Client: The starting design is an antibody Fv against a SnoaL-like protein from Microbacterium agarici. How does it sit?

Target: MEINLPSDCGNAPRTIIVGEFVAKWAQGESDAVAEWLADEARWSIVGEGTHLGPRGSREAIPRITAERLDVLSIVAHGRFASCDGYLEAGTTRIAFSHVFRFAGASKSAKVAELRTYLVQTS

Starting design: VH: EVQLLESGGGLVRPGGSLRLSCAASEFTFDDYEMVWVRQAPGKGLEWVSAISYGGSNTYYADSVKSRFTISRDNSKNTLYLQMNSLRAEDTAVYYCARNLGPRSDASDLWGRGTLVTVSS VL: QSVLTQPPSVSAAPGQKVAVSCSGSSSNIGATYVSWYQQLPGTAPKLLIYDNKPASSGIPDRFSGSKSGTSATLGITGLQTGDEADYYCGTSTVLPRREVFGGGTRLTVL

This is the structural model for those sequences.
């Protein structure tokens, strides 16, 4: 998989964590993603369903077997962060946005809530 | 050996109801997403419904949505399909199946099936 | 009408090879994986191929899968009479999540 992360979003610890999280998510590495989820995390794939706890990562990884991930932006402030971009496989493109709420402001805090928006654009 | 065994099929009139069960053995049931697939006599496979590991998310084919309800009891290693408002076109062998694993809807373990006949 | 299109039947002599085609779209085969199931007469389906690889070590090497764009192919070489079965391709859609099957292909070994 080709992975393109933005270079102009700064290098704050939260921004780096989100970049790593979304890359592992795009690669389908559910165990790696699960390490960042709080025990009572709620991960909503908006319009599809809600997945609970670290085991919820097994259902929240993308069903597209992407060849390319392009992350366009990562924004972080306090316990919140967001990112957006595209997953691509052949002629198929899925646009995504993730909105994170961490359990606290520390760089070691786990994800408490996550909302993922997916749109097929081609 | 790992096994899935369906039960609860039978003859029912249009508008009637049936509840199918699927008993799982010799694997960790709550590690797997579970699926119902049906096959009308002489026809191909039709995906019917799926349910997440803990049962919190359910998915349905348009042809059965609002009439069928998938559920599971992980303490009993059992998958269920409640079928209401049955129609003649629901006549089929119903298979219980186990999804292969994360990121996959492919089914690597199938039961023998149970026949549901909807006829007046 | 199946979401995935398969020929209704194929045939070949023992020892020969055959290909079973499966045609889908960018929203299913083009974006996800392809699976192949064998259904012997009177039995439940069995997963042969997942993501172009044998589903288990018990699957003979003469079964193979490939995918190009929105189409997939099951290849069977060294045909045996025991290979007479219905073969189904399967895939998943991305949004909403659905599993879909082809209409099935009946293989006759003559």
């Amino acid at each position: 998989m080709e992975i393109n992360l933005p270079s102009d979003c700064g290098n704050a610890p939260r921004t780096i964590i989100v970049g790593e999280f979304v890359a592992k998510w795009a690669q389908g590495e559910s165990d790696a993603v699960a390490e960042w989820l709080a025990d009572e995390a709620r991960w909503s794939i908006v319009g599809e369903g809600t997945h609970l706890g670290p085991r919820g990562s097994r259902e929240a990884i993308p069903r597209i077997t992407a060849e390319r991930l392009d992350v366009l932006s990562i924004v972080a402030h306090g316990r919140f962060a967001s990112c957006d971009g595209y997953l691509e496989a052949g002629t198929t493109r899925i646009a995504f946005s993730h909105v994170f709420r961490f359990a606290g402001a520390s760089k070691s805090a786990k994800v408490a809530e996550l909302r993922t928006y997916l749109v097929q654009t081609s | 050996e790992v096994q899935l065994l369906e039960s609860g099929g039978g003859l029912v009139r249009p508008g009637g109801s049936l509840r199918l069960s699927c008993a799982a053995s010799e694997f960790t049931f709550d590690d797997y997403e579970m699926v119902w697939v049906r096959q009308a006599p002489g026809k191909g496979l039709e995906w019917v419904s799926a349910i997440s590991y803990g049962g919190s998310n359910t998915y349905y084919a348009d042809s059965v949505k609002s009439r069928f309800t998938i559920s599971r009891d992980n303490s009993k290693n059992t998958l269920y399909l409640q079928m209401n408002s049955l129609r003649a076109e629901d006549t089929a062998v119903y298979y219980c199946a186990r999804n292969l694993g994360p990121r996959s809807d492919a089914s690597d373990l199938w039961g023998r099936g149970t026949l549901v006949t909807v006829s007046s | 009408q199946s979401v995935l299109t398969q020929p209704p039947s194929v045939s070949a002599a023992p020892g020969q090879k055959v290909a079973v085609s499966c045609s889908g779209s960018s929203s299913n085969i083009g974006a996800t994986y392809v699976s192949w199931y064998q259904q012997l007469p009177g039995t439940a389906p069995k997963l042969l191929i997942y993501d172009n690889k044998p589903a288990s070590s018990g699957i003979p090497d003469r079964f193979s899968g490939s995918k190009s764009g929105t189409s997939a192919t099951l290849g069977i070489t060294g045909l045996q009479t025991g290979d007479e079965a219905d073969y189904y391709c399967g895939t998943s859609t991305v949004l909403p999540r659905r599993e879909v099957f082809g209409g099935g292909t009946r293989l006759t070994v003559l």

Consultant: Every structure and binding change here is a computed prediction, not a laboratory measurement. Each chain is numbered sequentially; binder residues carry HC (heavy chain) or LC (light chain), and unprefixed residues are the target's.

HC loops meet Arg55, Arg58 and Glu59, with salt bridges from HC Asp31 to Arg55 and HC Asp105 to Arg63. LC loops touch Thr65 and Thr92 and rest against hydrophobic Ile64, Ile94 and Leu118.

Client: HC Arg103, in CDR-H3, hydrogen-bonds to the backbone of Ala26, Gln27, Pro62 and Ile64. Would you agree that HC arginine 103 to glycine makes a better binder?

Consultant: Yes, it is predicted to bind better and becomes the baseline. Glycine only grazes the target, but HC Pro102 now packs against Arg58, and HC Asp105 against Arg63. Removing a bulky positive group near those arginines may let the loop settle.

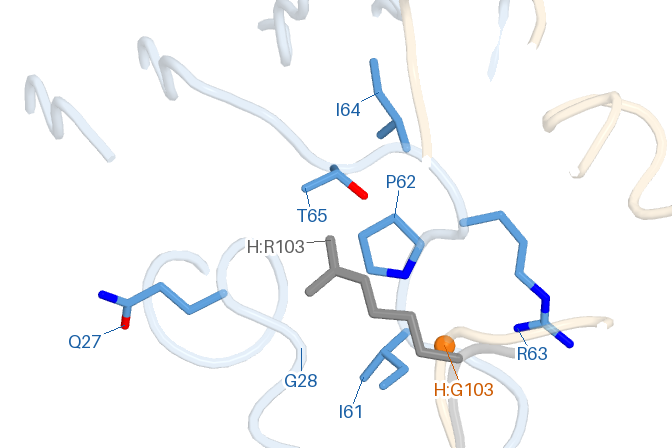
HC arginine 103 to glycine near Ile61, Pro62 and Arg63, with the old side chain gray, the new orange and the target blue. Here and below, any dashes link polar atoms that lie close in one sampled model; the text goes by what most predictions agree on, which may be fewer bonds.

Client: HC Glu33, in CDR-H1, lies against the similarly charged Glu59. What happens to affinity with HC glutamate 33 to lysine?

Consultant: Predicted affinity falls. Lysine sits near Arg63, apparently trading one repulsion for another, and hydrogen bonds to Glu59 and Arg63 disappear elsewhere. The baseline stays.

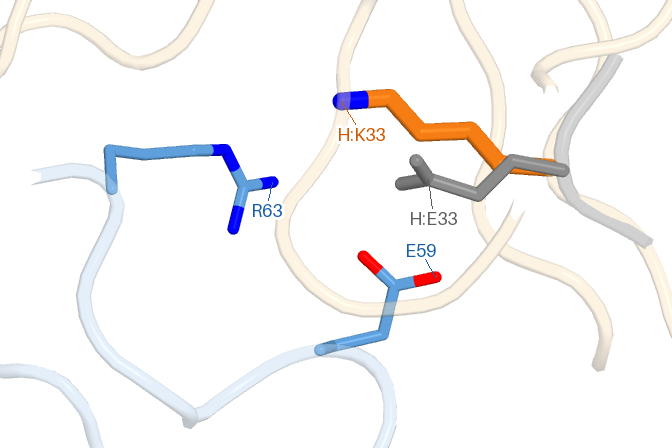
HC glutamate 33 to lysine, with Glu59 and Arg63.

Client: HC Ser56, in CDR-H2, brushes Thr50. Does HC serine 56 to threonine leave binding unchanged?

Consultant: Essentially yes, in the prediction, so serine stays. Threonine also brushes Leu52, probably too lightly to matter.

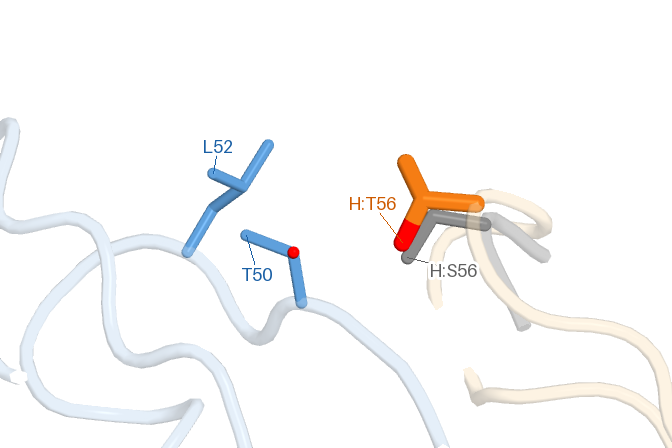
HC serine 56 to threonine, with Thr50 and Leu52.

Client: This round combines HC tyrosine 53 to histidine, LC tyrosine 33 to isoleucine and LC proline 96 to alanine. HC Tyr53 packs and hydrogen-bonds against Arg55 and Glu59; LC Tyr33 skims Thr65, and LC Pro96 skims Glu48. The consequence?

Consultant: Improvement, as modelled, and all three enter the baseline. HC His53 loses tyrosine's bonds to the Arg55 and Gly56 backbone but adds one to Glu59. LC Ile33 packs against Thr65, while LC Ala96 makes no lasting contact. Either new contact could help, but the credit cannot be divided.

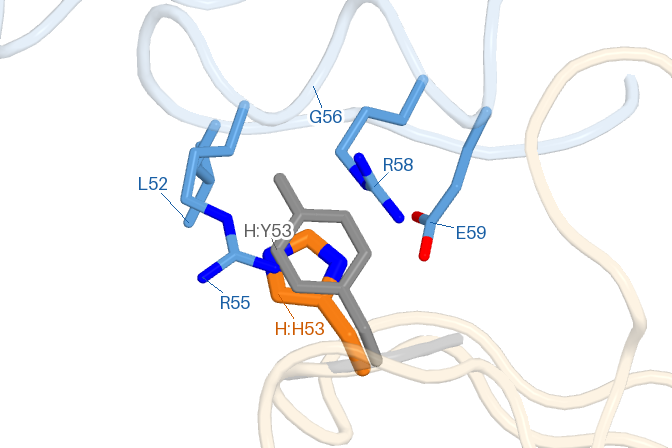
HC tyrosine 53 to histidine, with Arg55, Gly56 and Glu59.

Client: HC Gly54, in CDR-H2, has no consistent target contact. What verdict would you give HC glycine 54 to aspartate?

Consultant: Favourable; predicted binding goes up, and the baseline takes it. The contacts don't explain why, since aspartate merely brings a negative charge near Glu59.

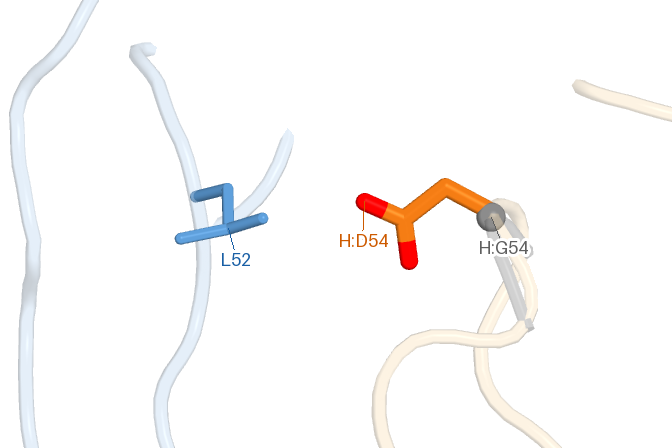
HC glycine 54 to aspartate, with Leu52.

Client: LC Thr93, in CDR-L3, hardly reaches Arg63. How does LC threonine 93 to glutamate alter the interaction?

Consultant: The modelled interaction is about the same, so threonine stays. Glutamate forms no salt bridge with Arg63 and seems too peripheral for its charge to help.

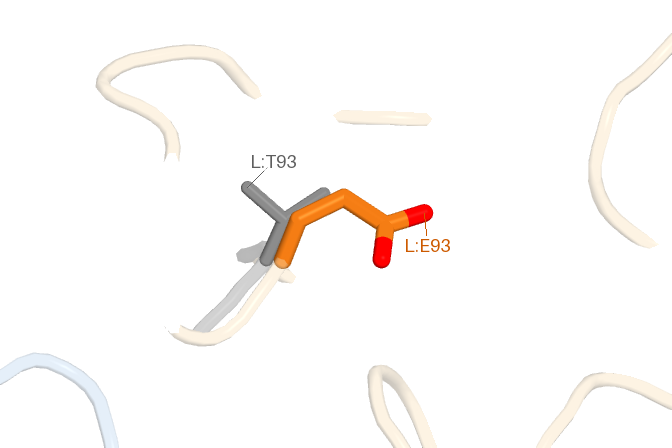
LC threonine 93 to glutamate, with no target residue close enough to draw.

Client: Take HC serine 52 to glutamate, HC asparagine 57 to glycine and HC glycine 103 to tryptophan. HC Ser52 grazes Glu59, HC Asn57 bonds to the Thr50 backbone, and HC Gly103 lies lightly by Ile61. Do you agree that this beats the baseline?

Consultant: I disagree; it is predicted to bind far worse and is dropped. No reliable bound arrangement emerges, so new contacts cannot be read. Repulsion from Glu59, a lost hydrogen bond and crowding by tryptophan are all possible causes.

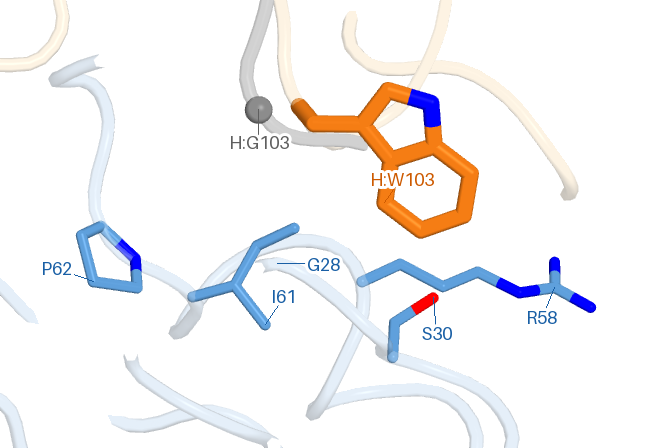
HC glycine 103 to tryptophan, with Arg58, Ile61 and Pro62.

Client: HC His53 bonds to Glu59, HC Asp54 sits near it, and LC Leu95 packs against Ile94 and Leu118. What happens to affinity with HC histidine 53 to asparagine, HC aspartate 54 to glycine and LC leucine 95 to serine?

Consultant: Predicted affinity falls sharply, and the baseline stands. HC Asn53 scarcely meets Glu59, HC Gly54 has no stable contact, and small, polar LC Ser95 leaves the hydrophobic patch. Undoing the helpful aspartate probably contributes, though each mutation's share is unknown.

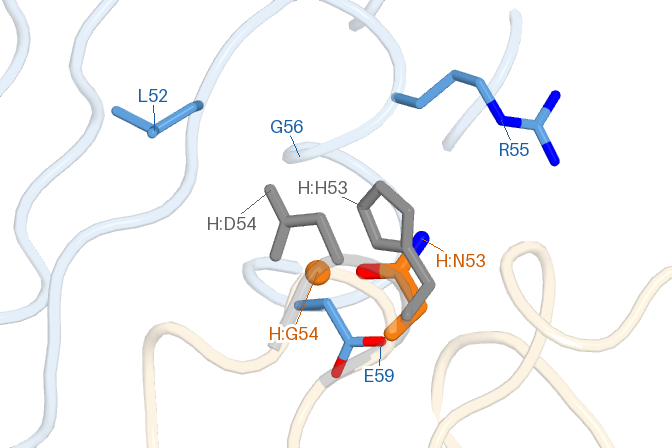
HC histidine 53 to asparagine and HC aspartate 54 to glycine, with Arg55 and Glu59.

Client: HC Tyr59 rests on Glu48, LC Thr32 skims Arg63 and Thr65, and LC Val94 packs against Ile64, Ile94 and Gln120. Do HC tyrosine 59 to valine, LC threonine 32 to asparagine and LC valine 94 to alanine leave binding unchanged?

Consultant: No, predicted binding drops steeply, so none is kept. HC Val59 loses Glu48, LC Asn32 and LC Ala94 touch only lightly, and HC Asn57 releases Thr50. Lost packing may outweigh the salt bridges gained elsewhere.

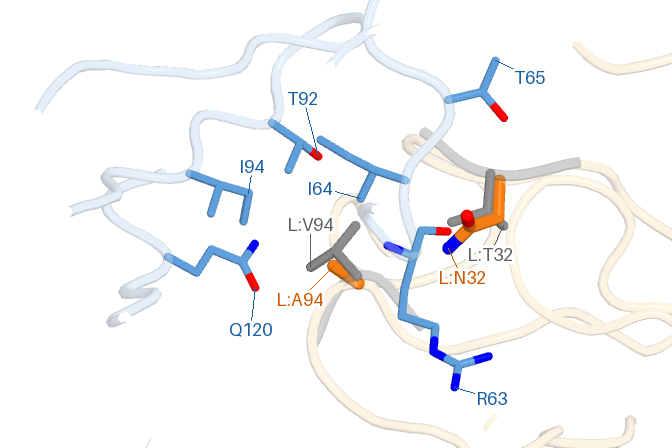
LC valine 94 to alanine and LC threonine 32 to asparagine, with Ile64, Thr65 and Ile94.

Client: HC Pro102 nestles against Ser30, Arg58 and Ile61. A verdict on HC proline 102 to aspartate?

Consultant: Decline, in predicted binding; proline stays. Aspartate only brushes Ile61, without pairing with Arg58, and HC Asp31 loses its salt bridge to Arg55. Proline's rigid, nonpolar ring probably suits this spot better.

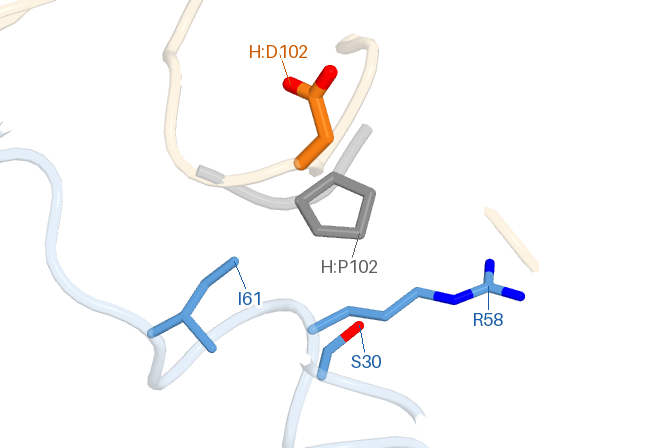
HC proline 102 to aspartate, with Ser30, Arg58 and Ile61.

Client: HC Ser56 lightly touches Thr50 and Leu52 in this baseline. Your verdict on HC serine 56 to valine?

Consultant: Neutral; predicted binding is flat and serine remains. Valine makes the same faint contacts, suggesting that small side chains, polar or not, are interchangeable here.

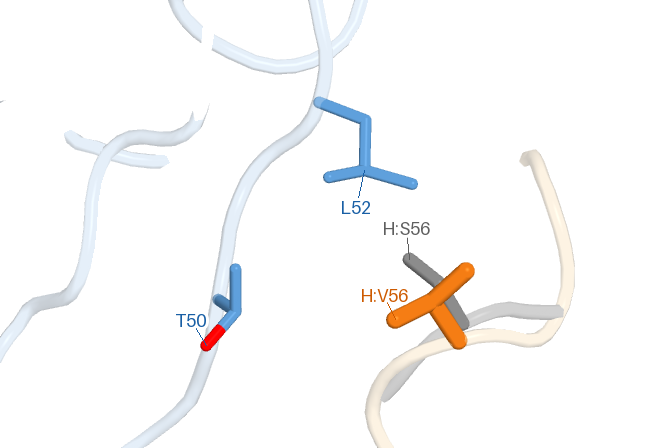
HC serine 56 to valine, with Thr50 and Leu52.

Client: How does LC valine 94 to proline alter the interaction, given valine's packing against Ile64, Ile94 and Gln120?

Consultant: It is predicted to change little, and valine is retained. Proline packs only against Ile94, which may be enough for a compact nonpolar residue.

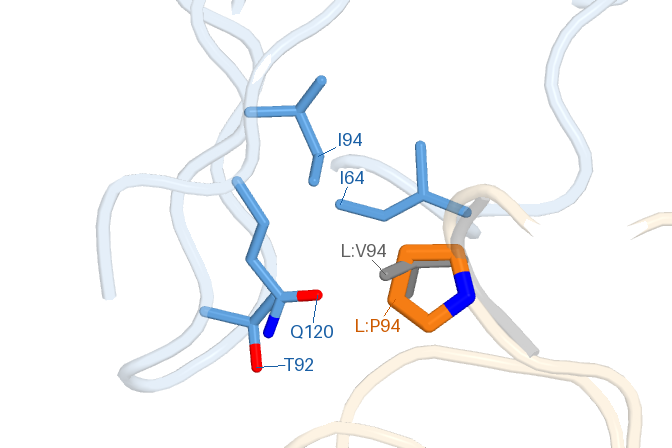
LC valine 94 to proline, with Ile64, Ile94 and Gln120.

Client: HC Asp105 pairs with Arg63, LC Ser26 bonds through its backbone to Thr92, and LC Gly30 grazes Ala89. Do you agree that HC aspartate 105 to serine, LC serine 26 to phenylalanine and LC glycine 30 to tyrosine improve binding?

Consultant: No, the variant is predicted to bind worse and is set aside. LC Tyr30 bonds to Glu67 and packs against Ala89 and Gly90, but the Arg63 salt bridge and Thr92 bond vanish. Those losses plausibly dominate.

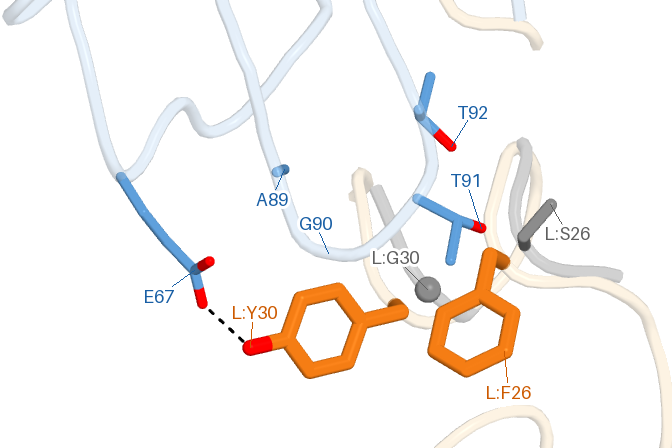
LC glycine 30 to tyrosine and LC serine 26 to phenylalanine, with Glu67, Ala89 and Thr92.

Client: LC Ala31, in CDR-L1, bonds through its backbone to Thr65 and packs against Thr92. What happens to affinity with LC alanine 31 to tyrosine?

Consultant: Predicted affinity falls a long way, so alanine stays. Tyrosine adds hydrogen bonds to Ala89, Thr91 and Thr92, yet LC Ile33 loses its packing against Thr65, and LC Val94 against Ile64. The large ring may displace its neighbours.

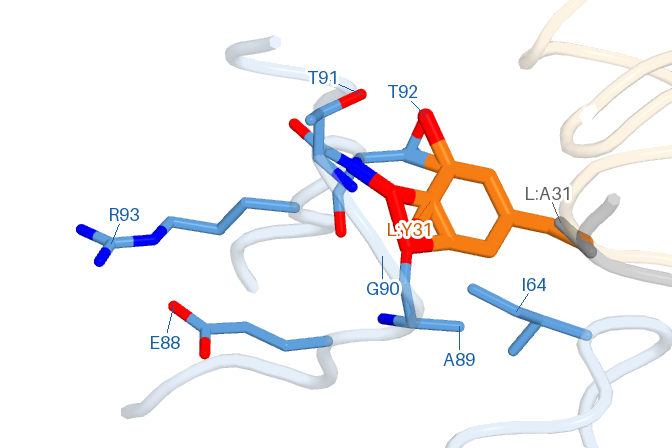
LC alanine 31 to tyrosine, with Ile64, Ala89, Thr91 and Thr92.

Client: Which design is best overall?

Consultant: The one carrying HC Gly103, HC His53, HC Asp54, LC Ile33 and LC Ala96. Its modelled interface is confident, and it is predicted to bind far better than the start.

Final design: VH: EVQLLESGGGLVRPGGSLRLSCAASEFTFDDYEMVWVRQAPGKGLEWVSAISHDGSNTYYADSVKSRFTISRDNSKNTLYLQMNSLRAEDTAVYYCARNLGPGSDASDLWGRGTLVTVSS VL: QSVLTQPPSVSAAPGQKVAVSCSGSSSNIGATIVSWYQQLPGTAPKLLIYDNKPASSGIPDRFSGSKSGTSATLGITGLQTGDEADYYCGTSTVLARREVFGGGTRLTVL

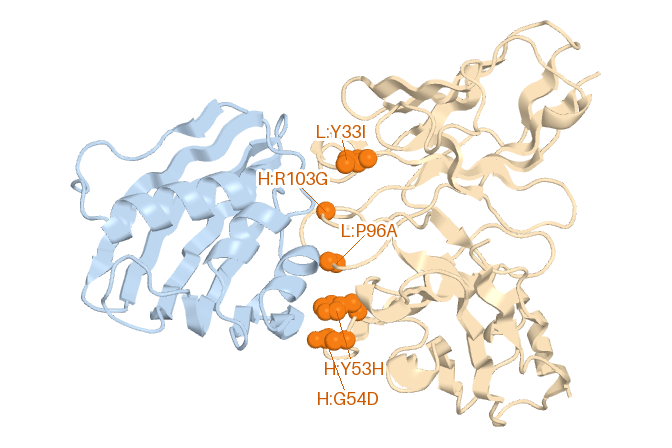
The whole final complex, target pale blue and binder pale orange, with changed side chains as orange spheres.

Client: What does this target want from a binder?

Consultant: The predictions favour glycine at HC 103 beside proline at HC 102, aspartate at HC 54, and small alanine at LC 31. The best design also pairs acidic HC Asp31 and HC Asp105 with Arg55 and Arg63, bonds HC His53 to Glu59 and HC Asn57 to Thr50, rests HC Tyr59 on Glu48, and covers Ile94 with nonpolar LC Val94 and LC Leu95, though most of these lack individual tests. HC 56 and LC 93 appear tolerant. The predictions argue against bulk at LC 31 or HC 103, lysine at HC 33 and aspartate at HC 102.